# Designing a minibinder against a PqqD family protein

A methionine on the edge of a beta sheet offers a binder both a backbone to pair with and a greasy side chain to cover. It belongs to our target, a PqqD family protein from Acidobacteriota.

Target sequence: MYEVSTGVRSTRNEDGGIVLDIDHGQMFRLNPVGALILESLAKGSTETEIAKEISRQYSISEEMAAADVREFLGSLEQHKLVRAQQREKVS

Starting 67-residue minibinder: SLIEELIKFVKKFLKRPGGPPAIEPIVGNEGIEFLLPNLSKEDLEELIKRIEEVMKEEEEKKKKKKQ

Computed backbone of the complex, before any changes:
């Protein structure tokens, strides 16, 4: 499960989003699906909840949405915009 | 100002043709990574607000052209 890095700020509209990575001094552009995924993560949604929202909003299967979410989160992690949860649920 | 320079990059990026990938860096002058960390909290909030305004303007222009 991923969470948004603390130095990351973002905003979005129907056409996509802009992400600011304050700690690394970078800016990114997201497509509409990516922007929704990042915003939902920031609100605390699970990957399953995000996939359902993507499926509904973009009229794709939940299976396709889940795959897209997983792939996108991997890309966000590569750019250090999210990180894998550090077992907060265990503590 | 720094915010105005950053907004210029955002506007140029939003005008690019072709669909975006899921995520791509906004490529500009190498100075972007120095500009963002130097923003105060207040300037950062202003930058975000200005980006939202620019994105709304582009969305509105896109809808009008389709009509």
């Amino acid at each position: 499960m991923y969470e948004v890095s603390t130095g990351v700020r973002s905003t979005r509209n129907e056409d996509g989003g802009i992400v600011l990575d304050i700690d690394h001094g970078q800016m990114f552009r997201l497509n509409p699906v990516g922007a929704l995924i990042l915003e939902s993560l920031a609100k605390g949604s699970t990957e399953t909840e995000i996939a359902k929202e993507i499926s509904r909003q973009y009229s794709i299967s939940e299976e396709m949405a889940a795959a897209d979410v997983r792939e996108f989160l991997g890309s966000l992690e590569q750019h250090k915009l999210v990180r894998a949860q550090q077992r907060e649920k265990v503590s | 100002s720094l915010i105005e320079e950053l907004i210029k990059f955002v506007k140029k990026f939003l005008k690019r043709p072709g669909g975006p990938p899921a995520i791509e860096p906004i490529v500009g002058n190498e100075g972007i990574e120095f500009l963002l960390p130097n923003l105060s909290k207040e300037d950062l909030e202003e930058l975000i607000k200005r980006i939202e305004e620019v994105m709304k303007e582009e969305e509105e222009k896109k809808k009008k052209k389709k009509q």

The binder's short strand and flanking loops run along target M27 to N31, while its third helix crosses target R9, T11 and L20 and ends near target E14 and D15. Every structure and binding verdict here comes from computation rather than experiment.

Trial 1. With L44F/I48M/E59V, the predicted complex stays about as strong as before. In helix 3, F44 adds target R9 and L20, M48 adds target S10, and V59 removes an acid near target E14. The extra contact brings no clear benefit, and the starting design remains the running best.

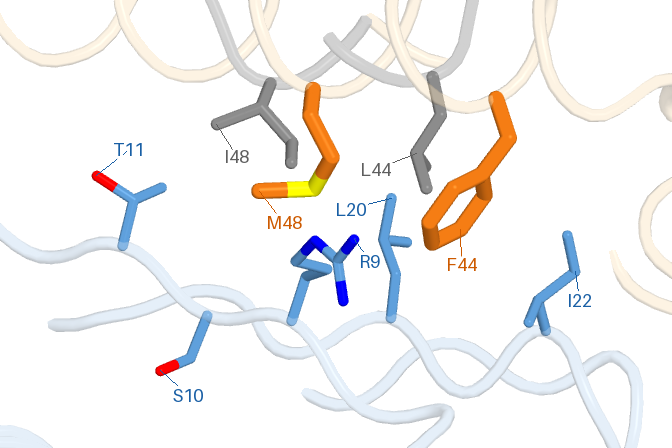
I48M and L44F beside target R9, T11, L20 and I22, with old side chains gray, new ones orange and target residues blue. Each close-up shows one of several predicted models, with close polar atoms joined by dashes; the text follows the consensus of the predictions, so the two can differ.

Trial 2. The binder receives G28L/I48F, and predicted binding improves. The larger F48 adds target S10 to its packing on target R9, T11 and L20, while loop residue L28 makes no lasting contact. Neither substitution is isolated, and both carry forward.

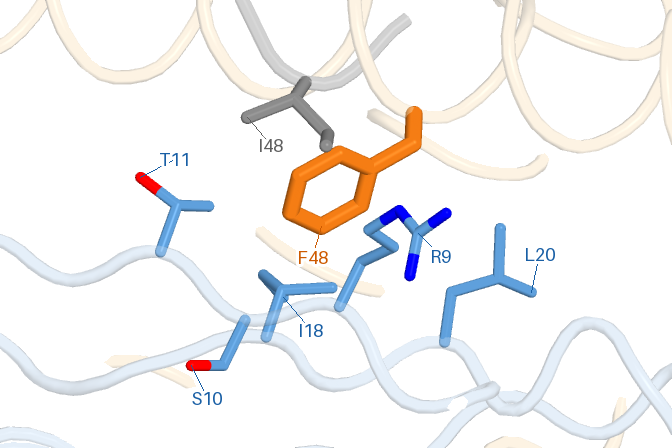
I48F beside target R9, S10, T11 and L20.

Trial 3. L6Q/L47N leaves a weaker predicted binder. L47 in helix 3 had rested on target M27, while L6 in helix 1 had no regular partner. The variant cannot be placed reliably, perhaps because polar side chains disturb the binder's hydrophobic packing. Both leucines stay.

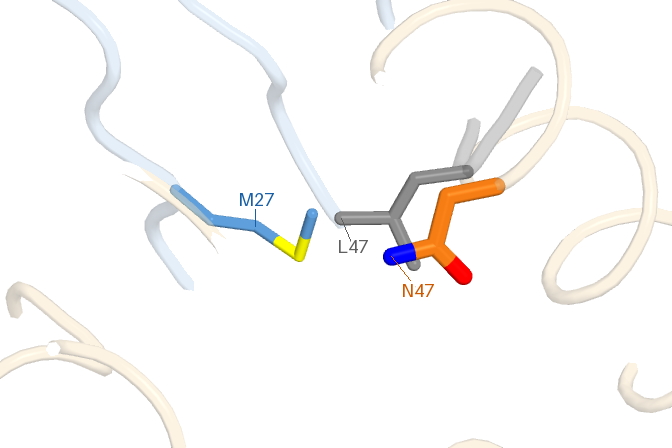
L47N beside target M27.

Trial 4. With E45D, the modelled complex holds about as well as before. The shorter acid in helix 3 keeps the salt bridge to target R9 but loses touch with target I22, suggesting that this packing matters little. The running best is unchanged.

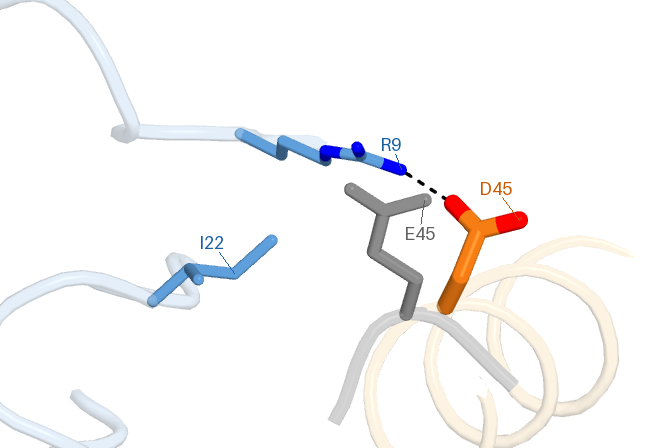
E45D beside target R9 and I22.

Trial 5. The substitution is E24A, and predicted binding is essentially unchanged. Strand residue E24 had met target R29 through backbone pairing and a salt bridge. The binder shifts, and A24 makes a backbone hydrogen bond with target N31, which may compensate. E24 is retained.

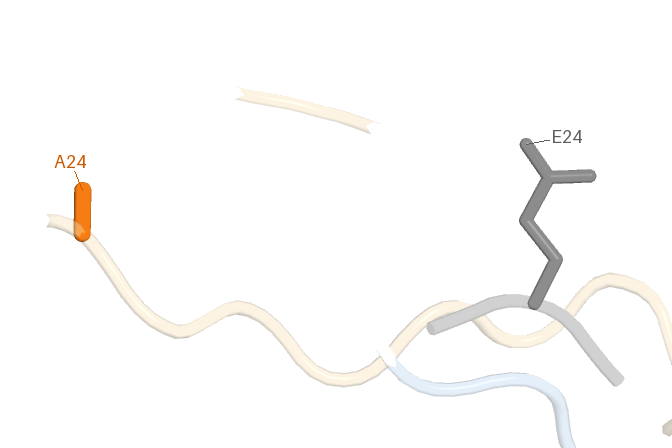
E24A, with the old binder laid onto the new pose.

Trial 6. L14H/I23Y/E52H leaves a binder predicted to be about equally good. Strand residue I23 had nestled against target F28, L30, F72 and L76. In a shifted pose, the bulkier Y23 meets target V33, Y58 and I60 and hydrogen-bonds to target D68. H14 only grazes target D15, while H52 hydrogen-bonds to target T11. None is kept.

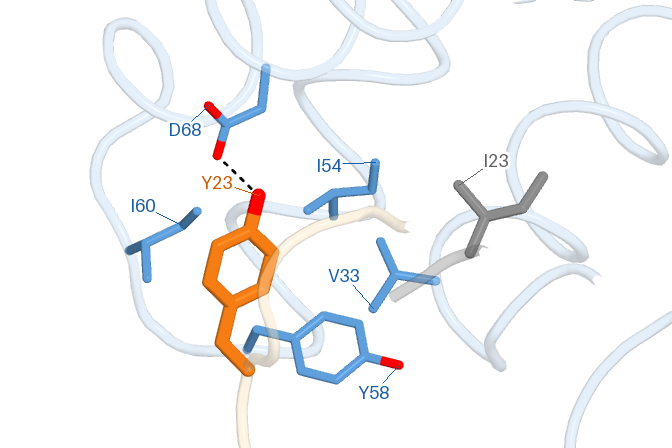
I23Y beside target V33, Y58, I60 and D68, with the old binder laid onto the new pose.

Trial 7. Owing to P21D/P25K/F48L, the predicted complex strengthens. Loop residue D21 gives up proline's contacts with target V33, I37, D68 and F72. In the strand, the longer K25 reaches target Q26 as well as F28, while L48 keeps only target R9 and L20. Binder L6 and V10 settle onto target M27, so the gain may reflect better overall seating. All three substitutions join the running best.

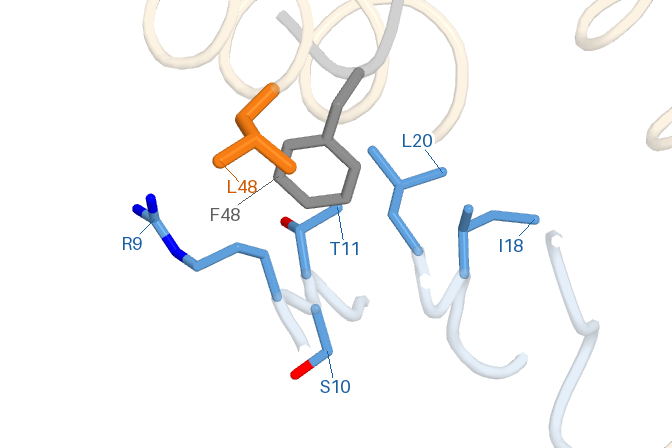
F48L beside target R9, S10, T11 and L20.

Trial 8. The strand receives I23L/E24A, and predicted binding declines. Position 23 loses target F28, L30 and H79, and position 24 loses its backbone pairing with target R29. E24A alone was tolerated earlier, so isoleucine's shape may matter, though the surrounding design has since changed. Neither is adopted.

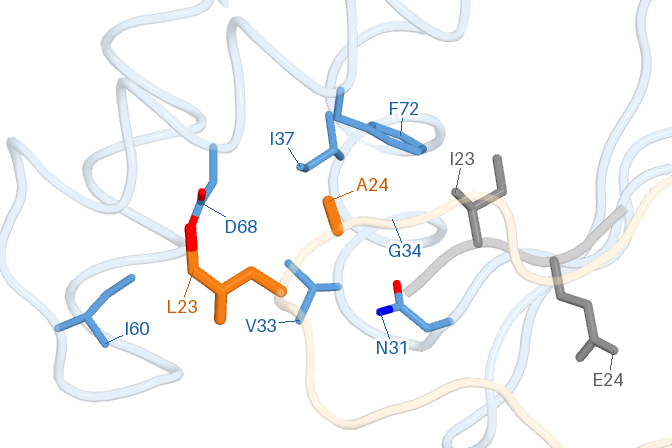
I23L/E24A beside target N31, V33 and F72, with the old binder laid onto the new pose.

Trial 9. A22G/I26V/E59S leaves predicted affinity about level. Loop residues G22 and V26 keep their backbone bonds to target N31 and M27 but shed packing on target F72 and R29, respectively. S59 hydrogen-bonds to target E14 and D15, possibly offsetting those losses. The running best stands.

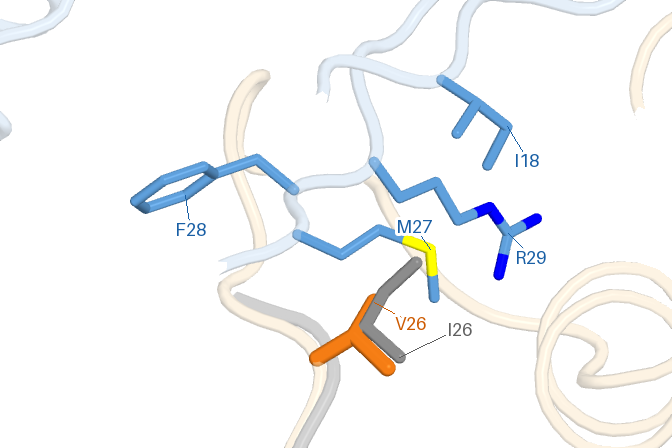
I26V beside target M27, F28 and R29.

Trial 10. Owing to I26K/M55I/E58V, the predicted complex weakens sharply. I26 had covered target M27 to R29, and M55 in helix 3 had lain against target T11 to N13, G17 and I18. E58 had no persistent contact. No dependable pose emerges to show which substitution is responsible, and the set is dropped.

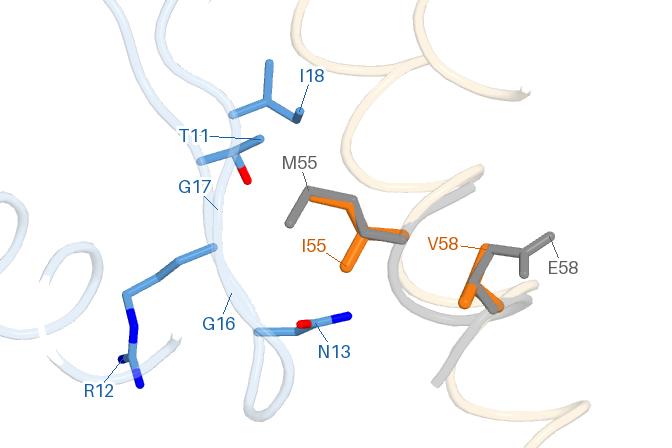
M55I and E58V beside target T11, N13, G17 and I18.

Trial 11. The change is E59H, and predicted binding improves. The old glutamate, late in helix 3, put negative charge beside target E14. Histidine hydrogen-bonds to both target E14 and D15, plausibly replacing repulsion with attraction. H59 carries forward.

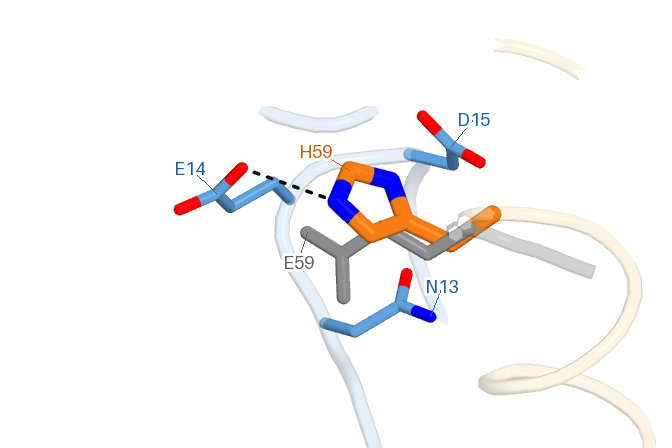
E59H beside target N13, E14 and D15.

Trial 12. G18M/E33K/E52R makes a stronger predicted binder. Where glycine only brushed target R29, loop residue M18 lies across target R29, L30 and N31. Positions 33 and 52 still just skim target G25 and T11. The methionine's packing is a plausible explanation, but it is not tested alone, and all three are kept.

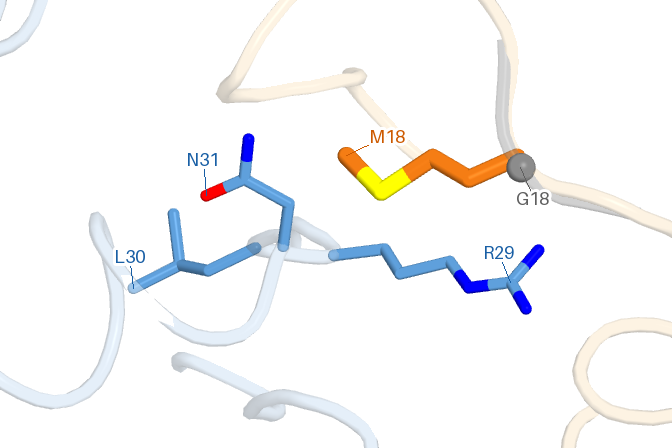
G18M beside target R29, L30 and N31.

Trial 13. With R52H/M55Q/H59M, the modelled complex is about as strong as before. Q55, unbranched near its backbone like methionine, keeps the bond with target N13 and adds hydrogen bonds to target T11 and G16. H52 also bonds to target T11, while M59 touches target N13 and D15 without histidine's hydrogen bond. These trades may cancel, and the running best stays.

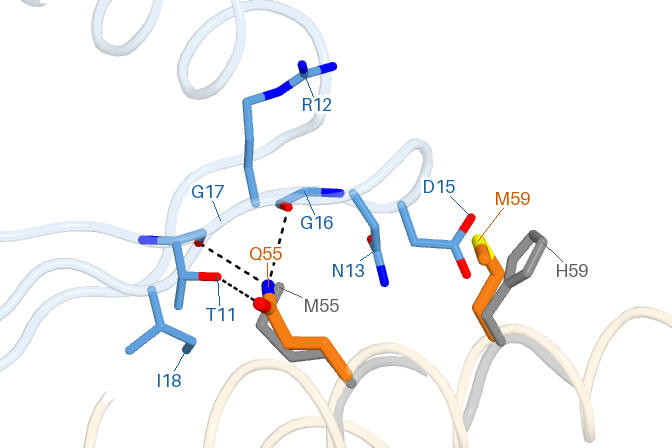
M55Q and H59M beside target T11, N13, D15 and G16.

Trial 14. The binder receives I26K alone, and predicted binding improves. Lysine keeps the backbone pairing with target M27 and lies along target M27 and R29, despite sharing the arginine's charge. Binder F13 gains target I18 and M27, which may help, but the local contacts do not explain the gain. K26 is kept, and now looks an unlikely sole cause of trial 10's decline.

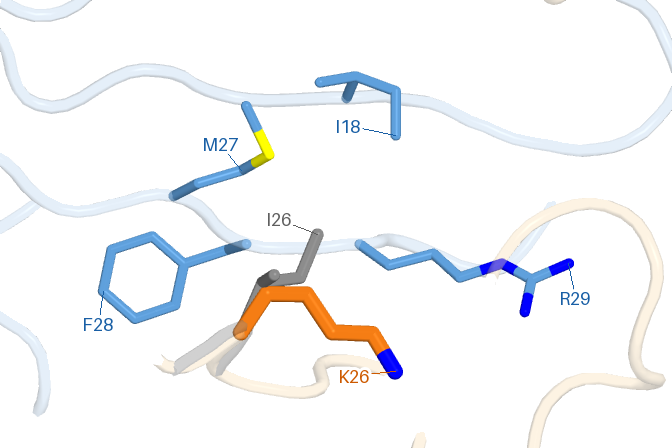
I26K beside target I18, M27, F28 and R29.

Trial 15. M55I leaves a far weaker predicted binder. Isoleucine sits against target D15 to I18, losing methionine's contacts with target T11 to N13, including the hydrogen bond. Since glutamine was tolerated in trial 13, reach and shape probably matter more than hydrophobicity. M55 stays.

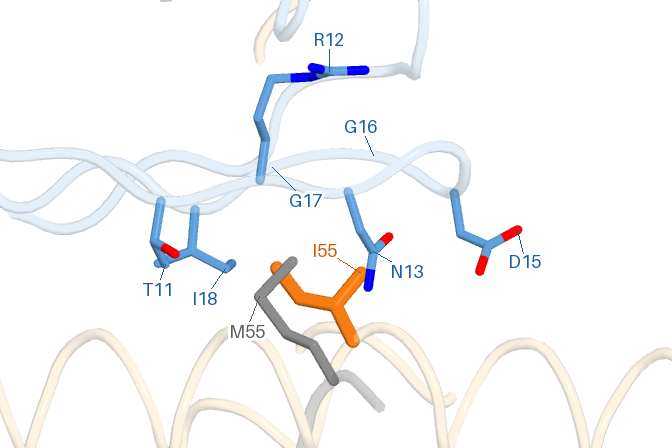
M55I beside target T11, R12, N13 and I18.

Trial 16. Owing to A22G/K41E/M55I, the predicted complex weakens. E41 in helix 3 gains a salt bridge to target R9, but G22 loses target F72, and I55 again misses target T11 and R12. Trial 15 makes M55I the likeliest cause. None carries forward.

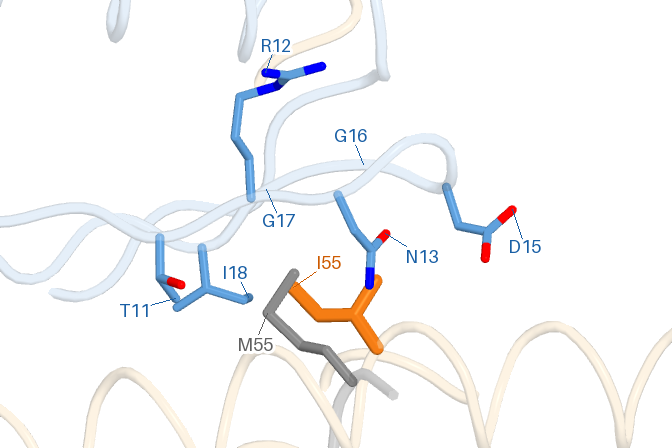
M55I beside target T11, N13, D15 and G16.

Trial 17. The substitutions are K41E/H59A, and predicted binding falls steeply. E41 scarcely reaches target R9, and the small A59 loses histidine's packing on target E14 and D15 and its hydrogen bond. Losing that grip may explain the drop, though the two effects cannot be separated. Both are discarded.

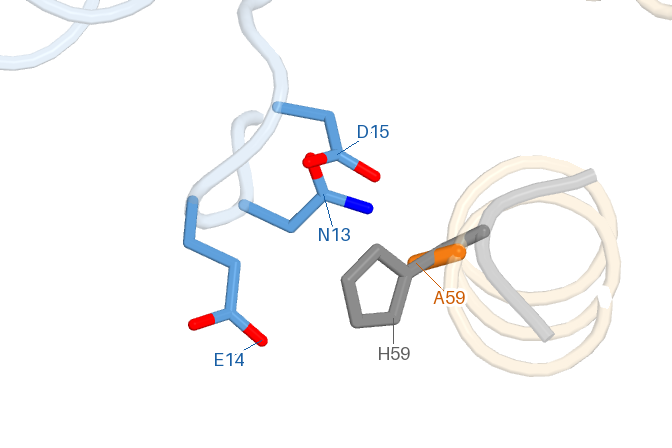
H59A beside target N13, E14 and D15.

The overall best is the design from trial 14, which carries G18M/P21D/P25K/I26K/G28L/E33K/I48L/E52R/E59H. It is predicted to bind far better than the start, with a confidently modelled interface.

Final sequence: SLIEELIKFVKKFLKRPMGPDAIEKKVLNEGIKFLLPNLSKEDLEELLKRIREVMKEEHEKKKKKKQ

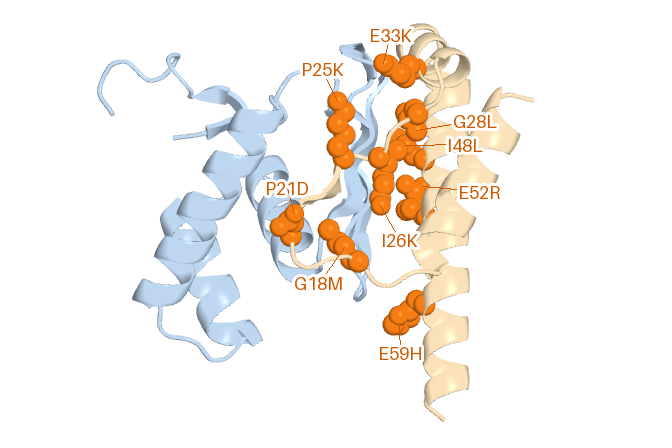
The final complex, with the target pale blue, the binder pale orange and side chains that differ from the start as orange spheres.

Along this target's sheet edge, the predictions favor backbone pairing from binder positions 22, 24 and 26 to target N31, R29 and M27. They favor isoleucine at 23 against target F28 and L30, lysine at 26, and hydrophobic cover for target M27 from binder L6, V10, F13 and L28. Methionine at 18 and lysine at 25 extend that surface, though each arrived with other substitutions.

On helix 3, they favor leucines at 44, 47 and 48 over target L20 and I22, with no consistent reward for extra bulk. Position 55 does best with a long, flexible side chain that reaches target T11 and N13, and position 59 with histidine facing the acidic target E14 and D15. The predictions argue most directly against isoleucine at 55, and also against the pairs L6Q/L47N, I23L/E24A and K41E/H59A.